The target in this session was a BTB domain-containing protein from Cellia, and the binder was a nanobody. BTB domains are best known for mediating protein-protein contacts.

Target: MCKGFHSLQRDGQMVDVTIAAGGKIFKAHKLVLSVCSPYFQKIFLEHPSQHPILFMTDVNSHHMAGLLDFMYSGQVNVKYEDLPNFLKVAEALQVKGLHGEVGSLPVRTRRR
Starting nanobody: EVQLVESGGGLVQAGGSLRLSCVASGIDIDDDFLAWYRQPPGNERDWVATIHPLVTAYADSVKGRFTVSRDNAKNTLYLQMNSLEPEDTATYYCWDYDNKIWGQGTLVTVSS

Predicted starting complex, target first:
Amino acid sequence: MCKGFHSLQRDGQMVDVTIAAGGKIFKAHKLVLSVCSPYFQKIFLEHPSQHPILFMTDVNSHHMAGLLDFMYSGQVNVKYEDLPNFLKVAEALQVKGLHGEVGSLPVRTRRR
Amino acid sequence: EVQLVESGGGLVQAGGSLRLSCVASGIDIDDDFLAWYRQPPGNERDWVATIHPLVTAYADSVKGRFTVSRDNAKNTLYLQMNSLEPEDTATYYCWDYDNKIWGQGTLVTVSS
């Protein structure tokens, strides 16, 4: 992912979606979320809204921030104790590239 | 037989409130992406709101005025509409993205 997209997201520039999670507000780009997550892609491709407002259920603000950092930069630092919960949220939101980290994580399938 | 049946439409004064219901039968909607659309007279259907267990999403035009919710025990989707404006006049439909089923629609008329 181009580093320039992350700077735009952090500065709130050219953003076209608002996400409320865990009492915090995040602004982002529909294109980036759609490329990184089929879950978000389904929401955005089926709706012609210029700036949809999303309210996340059971996603705390720390996890949402970490997912955005990962989608924009390809990296996120998560404490080992929180990693299982973080990965469950990532799986539920179908975030690409957050499975198969070597050695320290249980493998989870999306077939549930 | 699989059905979605809307109810709760009617005539309401501008500034008023109305609650729509969409009852599903023949399917379990717990994990489905469900949506409300509306069709103003003589126009195409416009997206209003979407609900899934992890997210609710809204069109800009209804921000802060409409709330989508669900009652899994009653297999029912709701739309609470507040601060209604004449521009909200439309036939309101519920939609199940996963089963690709429309309801029959319920007419909402907002008078000046």

Residues are numbered straight along each chain as shown, so the nanobody numbers don't follow an antibody scheme. Everything you'll hear, structures and outcomes alike, came out of computation; nobody has tested any of these binders at the bench.

Let's look at the site. On the target, one helix offered Tyr39, Phe40, Lys42, Ile43 and Glu46, with His47 just after it. A strand ran from Ile53 through Leu54, Phe55 and Met56 to Thr57, and Val59 followed in a loop. A second helix brought Val89, Glu91, Ala92 and Leu93. So the surface was largely apolar, with a few charges among the greasy residues.

The starting nanobody met it mostly through CDR2. The backbones of binder Leu54, Thr56 and Tyr58 paired with target Thr57, Phe55 and Ile53, strand against strand. Binder Val55 sat among Tyr39, Ile43, Leu54 and Met56 of the target. From CDR1, Phe33 lay against the first helix. From CDR3, Tyr97 met Glu46 and His47, and Asp98 formed a salt bridge with Lys42. In each variant, ask yourself what the old side chain was doing, and whether the new one could do it too.

Variant 1: Phe33Asn/Pro53Val

Our first parent was the starting design itself. Phe33, in CDR1, rested on target Tyr39, Lys42 and Ile43. Pro53, in CDR2, only brushed Thr57. The substitutions put a small polar side chain at 33 and a branched apolar one at 53.

When Phe33Asn/Pro53Val was modeled, the complex with the target was predicted to be heavily destabilized, and the parent stayed as it was. The model could not settle on a placement for the variant, so there were no new contacts to read. Asparagine has no aromatic ring to cover that helix, which may be part of the reason, though the valine came along with it.

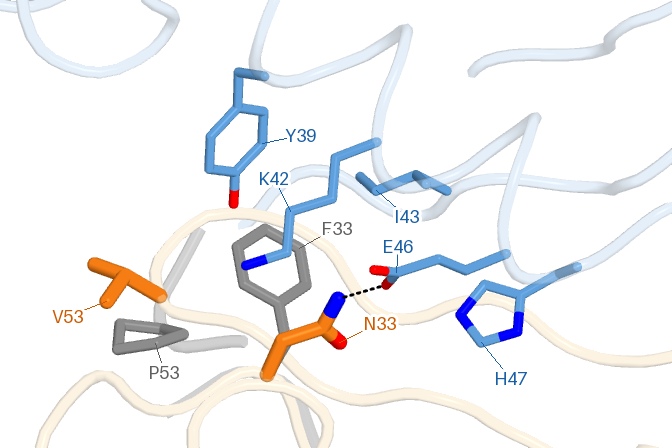
Phe33Asn/Pro53Val, with the old side chains in gray, the new ones in orange and target residues Tyr39, Lys42, Ile43, Glu46 and His47 in blue. Here and below, any dashes link polar atoms that lie close in one sampled model; the description keeps to bonds found in a majority of the models.

Variant 2: Pro53Arg/Leu54Gln

Here the two substitutions were neighbors in CDR2. Pro53 still did little beyond touching Thr57. Leu54 paired its backbone with Thr57 and laid its side chain against Ala92 and Leu93 on the second helix.

The comment attached to this pair: it seems to help binding, by the model's prediction. Both substitutions went into the new parent. Gln54 kept the backbone pairing, added further hydrogen bonds to Thr57 and rested on Asp58. Arg53 found no steady partner. Elsewhere, binder Phe33 and Val55 both let go of Ile43, and Val55 also left target Leu54. Glutamine's polar side chain could plausibly suit a threonine and an aspartate, but with apolar contacts lost as well, the contacts explain the gain only in part.

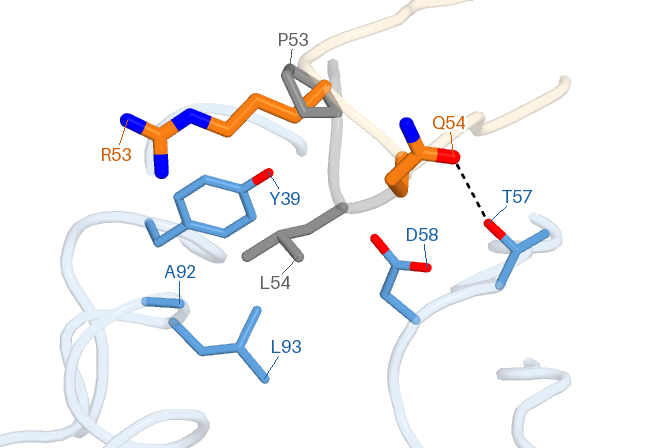
Pro53Arg/Leu54Gln beside target residues Tyr39, Thr57, Asp58, Ala92 and Leu93.

Variant 3: Gln54Gly/Ala57Asp

Gln54 now held Thr57 through backbone and side chain, and leaned on Asp58. Ala57, further along CDR2, sat against target Leu54. The substitutions took the side chain off 54 entirely and placed a negative charge at 57.

It was Gln54Gly/Ala57Asp that was being evaluated, and the resulting nanobody was predicted to be a much looser binder of the target than the parent, which was kept. Again no reliable placement emerged. Glycine has no side chain to offer Thr57 or Asp58, and that may have mattered, but the aspartate was changed in the same step.

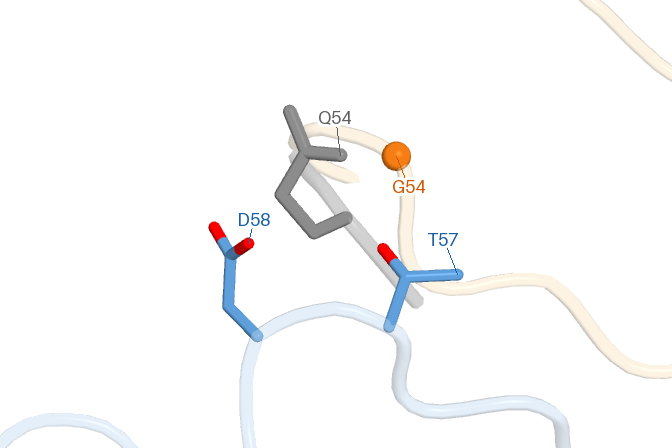
Gln54Gly, laid onto the parent's pose, with target residues Thr57 and Asp58.

Variant 4: His52Leu/Val55Ile

His52 hydrogen-bonded to Tyr39 and packed against it. Val55 now touched only Tyr39 and Met56. One substitution exchanged a polar ring for an apolar chain; the other added a single carbon.

With His52Leu/Val55Ile made, recognition of the target was expected to improve, and both substitutions were carried forward. The whole pose shifted. Leu52 reached Tyr39, Lys42 and Ile43, while Ile55 spread over Tyr39, Phe40, Ile43, Leu54, Met56 and Leu93. Arg53, idle until now, came to rest on Tyr39. The larger apolar contact probably outweighed the lost histidine hydrogen bond, though we can't divide the credit between the two.

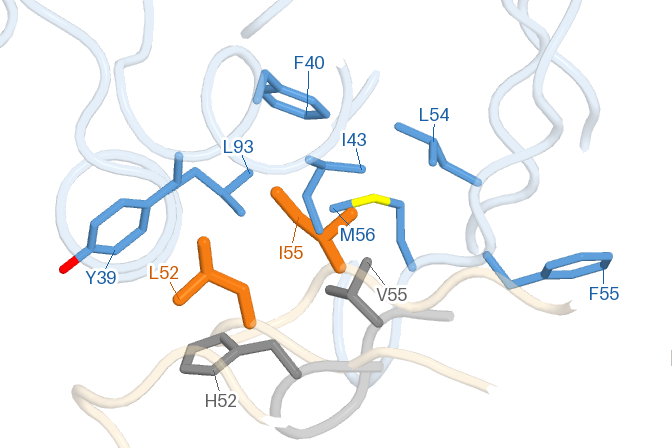
His52Leu/Val55Ile among target residues Tyr39, Phe40, Ile43, Leu54, Phe55, Met56 and Leu93.

Variant 5: Asp28Thr/Thr56Leu

Asp28, in CDR1, had no steady contact with the target. Thr56, in CDR2, paired its backbone with Phe55, and its side chain also hydrogen-bonded to the backbone of Phe55.

When Asp28Thr/Thr56Leu was modeled, the complex with the target was predicted to be stabilized, and the pair joined the parent. Thr28 still touched nothing steadily. Leu56 kept the backbone pairing, gave up the side-chain hydrogen bond, and packed on Phe55 and Thr57. An apolar side chain against a phenylalanine is a sensible trade, and a likely reason for the gain, but a contribution from position 28 can't be excluded.

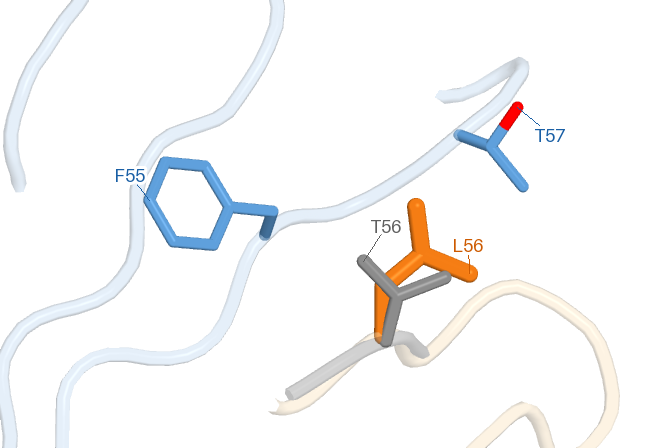
Thr56Leu beside target residues Phe55 and Thr57.

Variant 6: Arg53Gln/Leu56Thr

By now Arg53 was busy: it packed on and hydrogen-bonded to Tyr39, and its side chain also hydrogen-bonded to the backbone of Ala92. Leu56 lay on Phe55 and Thr57. This variant shortened 53 and removed its charge, and returned 56 to threonine.

The comment attached to Arg53Gln/Leu56Thr: it seems to hurt binding badly, as far as the model can tell. The parent was retained. No dependable placement came back. Glutamine is shorter than arginine and uncharged, so it may not have replaced that reach, but the leucine was lost at the same time.

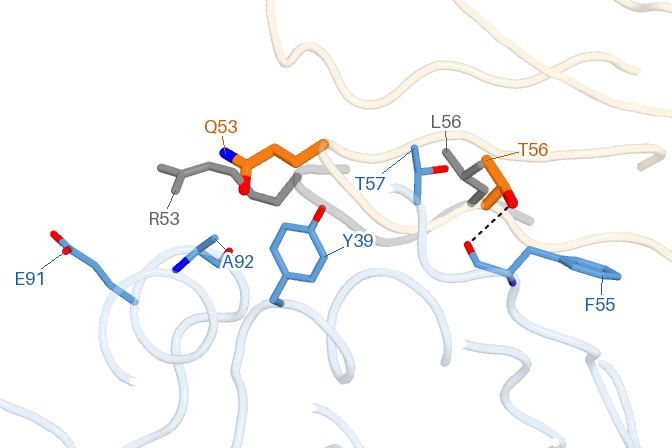
Arg53Gln/Leu56Thr near target residues Tyr39, Phe55, Thr57, Glu91 and Ala92.

Variant 7: Ile29Val/Gln54Gly

Ile29, in CDR1, made no steady contact with the target. Gln54 paired its backbone with Thr57 and packed on Thr57 and Val59. The glycine at 54 was back, this time with a different partner.

The nanobody carrying Ile29Val/Gln54Gly was predicted to be a far looser binder of the target than the parent, so nothing changed hands. The placement was again unresolved. This was the second pair containing Gln54Gly to fare this way. That raises suspicion about a bare position 54, without proving it.

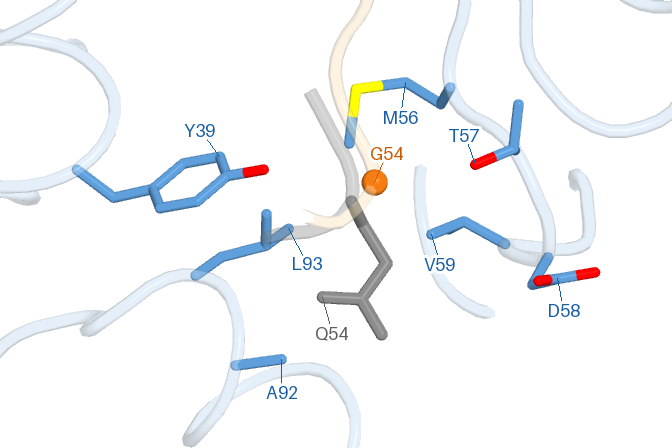
Gln54Gly with target residues Tyr39, Met56, Thr57, Asp58, Val59, Ala92 and Leu93.

Variant 8: Ile55Val/Ala57Ile

Ile55 was the greasy center of CDR2, touching Tyr39, Phe40, Ile43, Leu54, Met56 and Leu93. Ala57 barely met target Leu54. One side chain was trimmed and the other enlarged.

Should Ile55Val/Ala57Ile be made, the model expected recognition of the target to deteriorate sharply. The parent stood. This time we had a pose to read. Val55 no longer reached Phe40 or Leu93, though its backbone gained a hydrogen bond to Tyr39. Ile57 packed on target Leu54. Nearby, Arg53 lost its hydrogen bond to Tyr39, and Leu56 came off Phe55. Valine's smaller side chain probably filled the site less well, but the bulk added at 57 could have contributed.

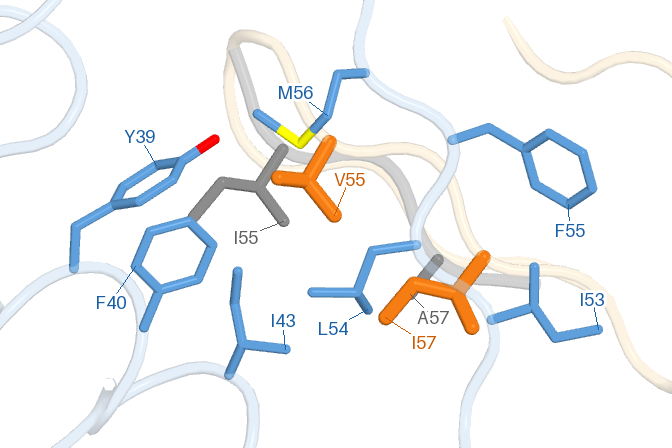
Ile55Val/Ala57Ile among target residues Tyr39, Phe40, Ile43, Ile53, Leu54, Phe55 and Met56.

Variant 9: Tyr58Arg/Tyr97Asn

Two tyrosines were exchanged here. Tyr58, at the end of CDR2, packed on Phe55. Tyr97, in CDR3, packed on Glu46. In came a positive charge and a small polar side chain.

When Tyr58Arg/Tyr97Asn was modeled, the complex with the target was predicted to be strongly destabilized, and both tyrosines stayed in the parent. The variant had no trustworthy placement. Losing two aromatic rings from the interface is a plausible cause, but which one mattered more remains open.

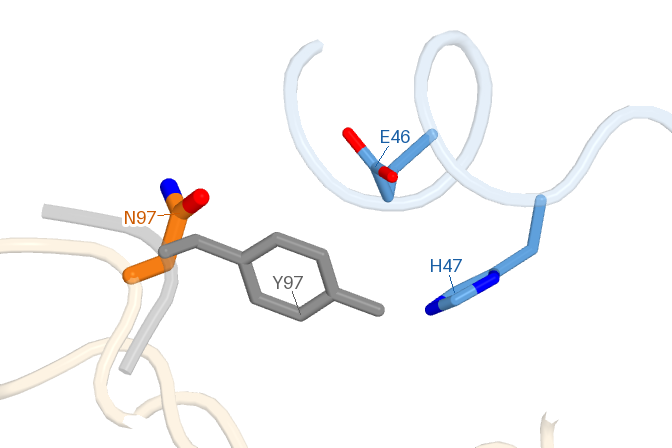
Tyr97Asn, laid onto the parent's pose, with target residues Glu46 and His47.

Variant 10: Phe33Trp/Gln54Ile

Phe33 packed on Lys42, Ile43 and Glu46. Gln54 paired its backbone with Thr57 and rested on Thr57 and Val59. The substitutions enlarged the ring at 33 and made 54 apolar again.

The comment attached to Phe33Trp/Gln54Ile: it seems to help binding, again by prediction, and both substitutions entered the parent. Trp33 held Lys42 and Glu46 but not Ile43. Ile54 kept its backbone pairing and packed on Met56, Thr57, Val59, Ala92 and Leu93. Tyr97 gained a hydrogen bond to Glu46. The wider apolar contact at 54 is the likeliest reason. Even so, losing Leu54 had not prevented the gain in the second variant, so what suits this position may depend on its surroundings.

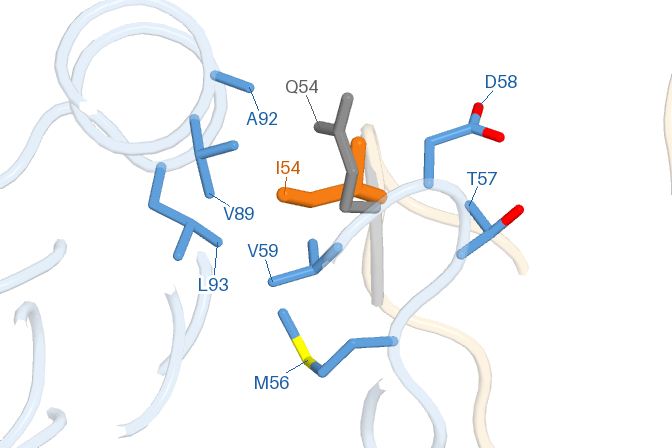
Gln54Ile among target residues Met56, Thr57, Asp58, Val59, Val89, Ala92 and Leu93.

Variant 11: Ile55Tyr/Leu56Ile

Ile55 still had its six target neighbors, from Tyr39 to Leu93. Leu56 paired its backbone with Phe55 and packed on it. The substitutions put a large aromatic side chain at 55 and a branched one at 56.

The nanobody with Ile55Tyr/Leu56Ile was predicted to be a much looser binder of the target than the parent, and it was set aside. No firm placement was found. Tyrosine is much bulkier than isoleucine and may not have fitted among those neighbors, though the change at 56 clouds the reading.

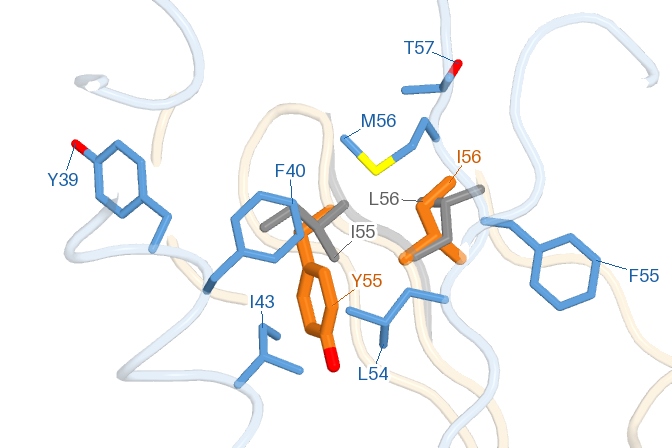
Ile55Tyr/Leu56Ile, laid onto the parent's pose, with target residues Tyr39, Phe40, Ile43, Leu54, Phe55, Met56 and Thr57.

Variant 12: Ile55Lys/Ala57Gly

Position 55 came up again, with the same six contacts at stake. Ala57 lightly touched Ile43 and Leu54 of the target. The isoleucine became a lysine, and the alanine lost its methyl group.

Should Ile55Lys/Ala57Gly be made, recognition of the target was expected to deteriorate greatly. The parent held. Once more the placement was too uncertain to read. A positive charge among mostly apolar neighbors is a poor match, and probably weighed here, with the glycine as a possible accomplice.

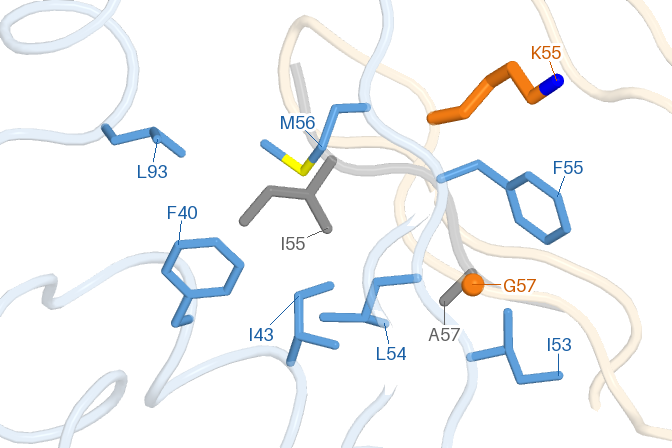
Ile55Lys/Ala57Gly, laid onto the parent's pose, with target residues Phe40, Ile43, Ile53, Leu54, Phe55, Met56 and Leu93.

Variant 13: Arg53Leu/Ile54Thr

Arg53 packed on and hydrogen-bonded to Tyr39, and now formed a salt bridge with Glu91. Ile54 covered Met56, Thr57, Val59, Ala92 and Leu93. The pair removed the charge at 53 and much of the apolar surface at 54.

When Arg53Leu/Ile54Thr was modeled, the complex with the target was predicted to be greatly destabilized, and the parent was kept. Leu53 still packed on Tyr39, but the hydrogen bond and salt bridge were gone. Thr54 kept its backbone pairing and touched only Thr57 and Val59. Uncharged leucine cannot pair with Glu91, a likely cost, on top of the contacts lost at 54.

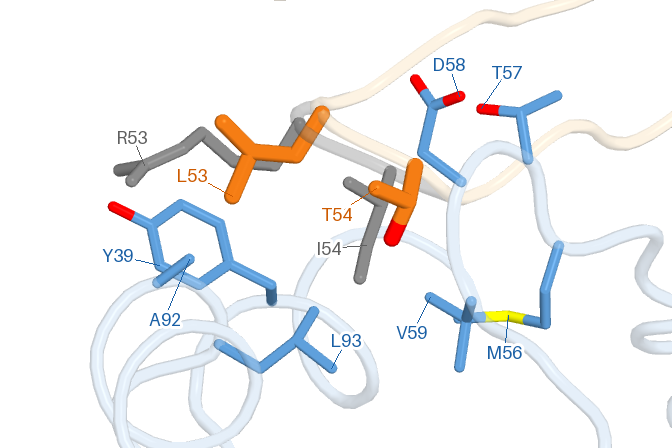
Arg53Leu/Ile54Thr near target residues Tyr39, Met56, Thr57, Asp58, Val59, Ala92 and Leu93.

Variant 14: Arg53Pro/Leu56Thr

Arg53 had the same partners, Tyr39 and Glu91, and Leu56 still lay on Phe55. Both positions went back to the residues of the starting design.

The comment attached to Arg53Pro/Leu56Thr: it seems to hurt binding severely, in the model's view. The parent remained. Pro53 only grazed Tyr39 and Thr57. Thr56 kept the backbone pairing but no longer packed on Phe55. Trp33 picked up Ile43 and His47, yet that did not rescue the prediction. Proline offers no charge for Glu91, which is probably part of the loss.

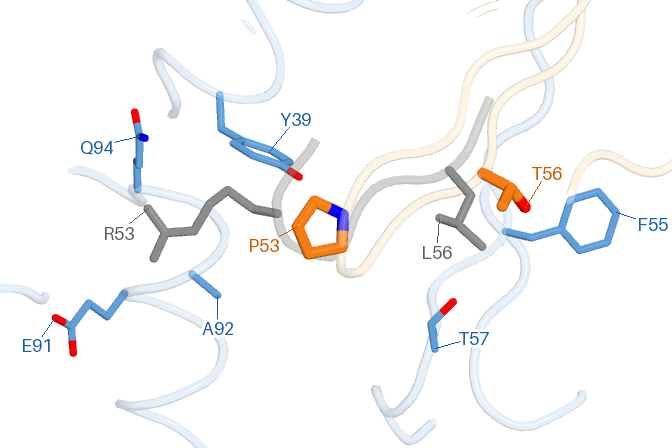
Arg53Pro/Leu56Thr with target residues Tyr39, Phe55, Thr57, Glu91, Ala92 and Gln94.

Variant 15: Leu52Tyr/Ala57Tyr

Leu52 packed on Tyr39, Lys42 and Ile43. Ala57 brushed Ile43 and target Leu54. Both became tyrosine, adding bulk at two places in CDR2.

The nanobody carrying Leu52Tyr/Ala57Tyr was predicted to be a far looser binder of the target than the parent, which survived again. On paper, the new residues looked busy. Tyr52 kept all three contacts and hydrogen-bonded to Lys42, while Tyr57 packed on Ile43, His47 and Leu54. But Thr50 lost its hold on His47, and Ile54 left Val59. The added bulk may have disturbed those neighbors; the contacts alone don't account for so large a drop.

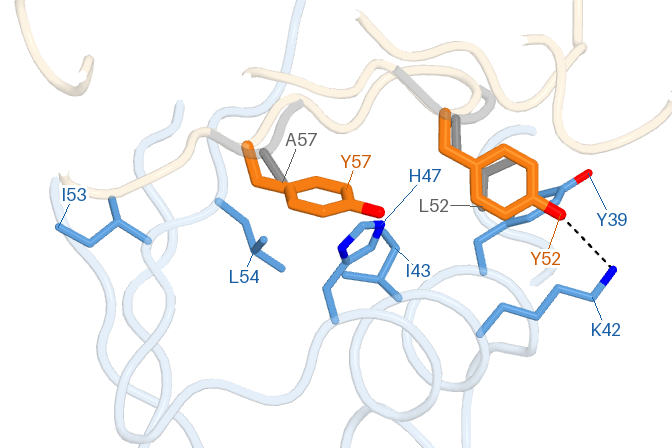
Leu52Tyr/Ala57Tyr among target residues Tyr39, Lys42, Ile43, His47, Ile53 and Leu54.

Variant 16: Ile54Lys/Ile55Val

The two adjacent isoleucines were at stake. Ile54 covered Met56, Thr57, Val59, Ala92 and Leu93; Ile55 covered its six neighbors on the other helix and the strand. One became charged and the other slightly smaller.

Should Ile54Lys/Ile55Val be made, recognition of the target was expected to deteriorate markedly, and the parent was left unchanged. The model gave no placement to rely on. Lysine's charge suits apolar neighbors such as Ala92 and Leu93 poorly, a likely reason, with the valine's share unknown.

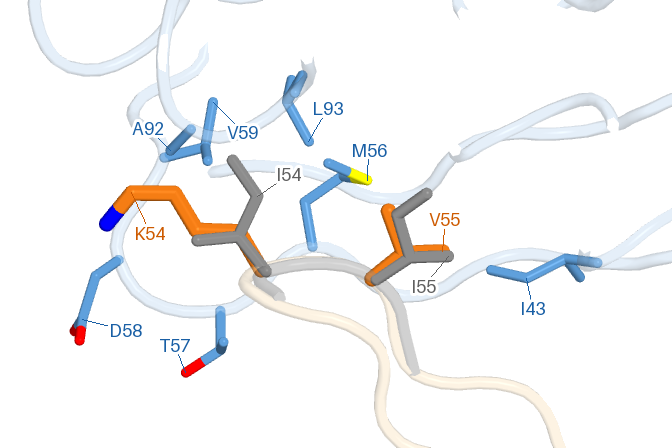
Ile54Lys/Ile55Val with target residues Ile43, Met56, Thr57, Asp58, Val59, Ala92 and Leu93.

The design we ended with

The best design overall was the parent that came out of the tenth variant. Relative to the start it carried Asp28Thr, Phe33Trp, His52Leu, Pro53Arg, Leu54Ile, Val55Ile and Thr56Leu, and it was predicted to bind far better.

Final nanobody: EVQLVESGGGLVQAGGSLRLSCVASGITIDDDWLAWYRQPPGNERDWVATILRIILAYADSVKGRFTVSRDNAKNTLYLQMNSLEPEDTATYYCWDYDNKIWGQGTLVTVSS

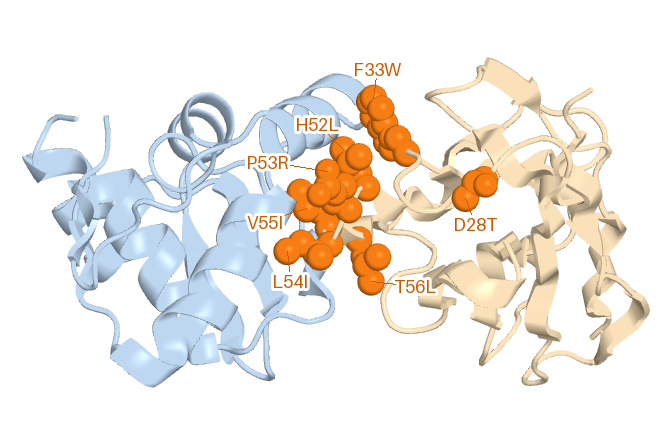
The whole final complex, with the target in pale blue, the nanobody in pale orange and the side chains that differ from the start as orange spheres.

What this target wants from a binder

The predictions favor a CDR2 that pairs along the target's strand and presents apolar side chains. Position 55 is central: isoleucine was favored, and every pair that replaced it, with valine, tyrosine or lysine, fell far behind. Leucine was favored at 52 and 56. At 54, isoleucine did best in the end; glutamine was tolerated earlier, while pairs with glycine, threonine or lysine did badly.

Position 53 wants arginine, which can serve both Tyr39 and Glu91. Glutamine, leucine and proline all appeared in losing pairs. Position 33 wants a large aromatic ring rather than a small polar side chain, and keeping the tyrosines at 58 and 97 looks prudent.

Avoid placing charge at 54 or 55, and be wary of altering Ala57: aspartate, isoleucine, glycine and tyrosine each came with a large predicted loss. Keep the doubt in view, though. Every variant changed two residues at once, so these are patterns across pairs, not verdicts on single substitutions.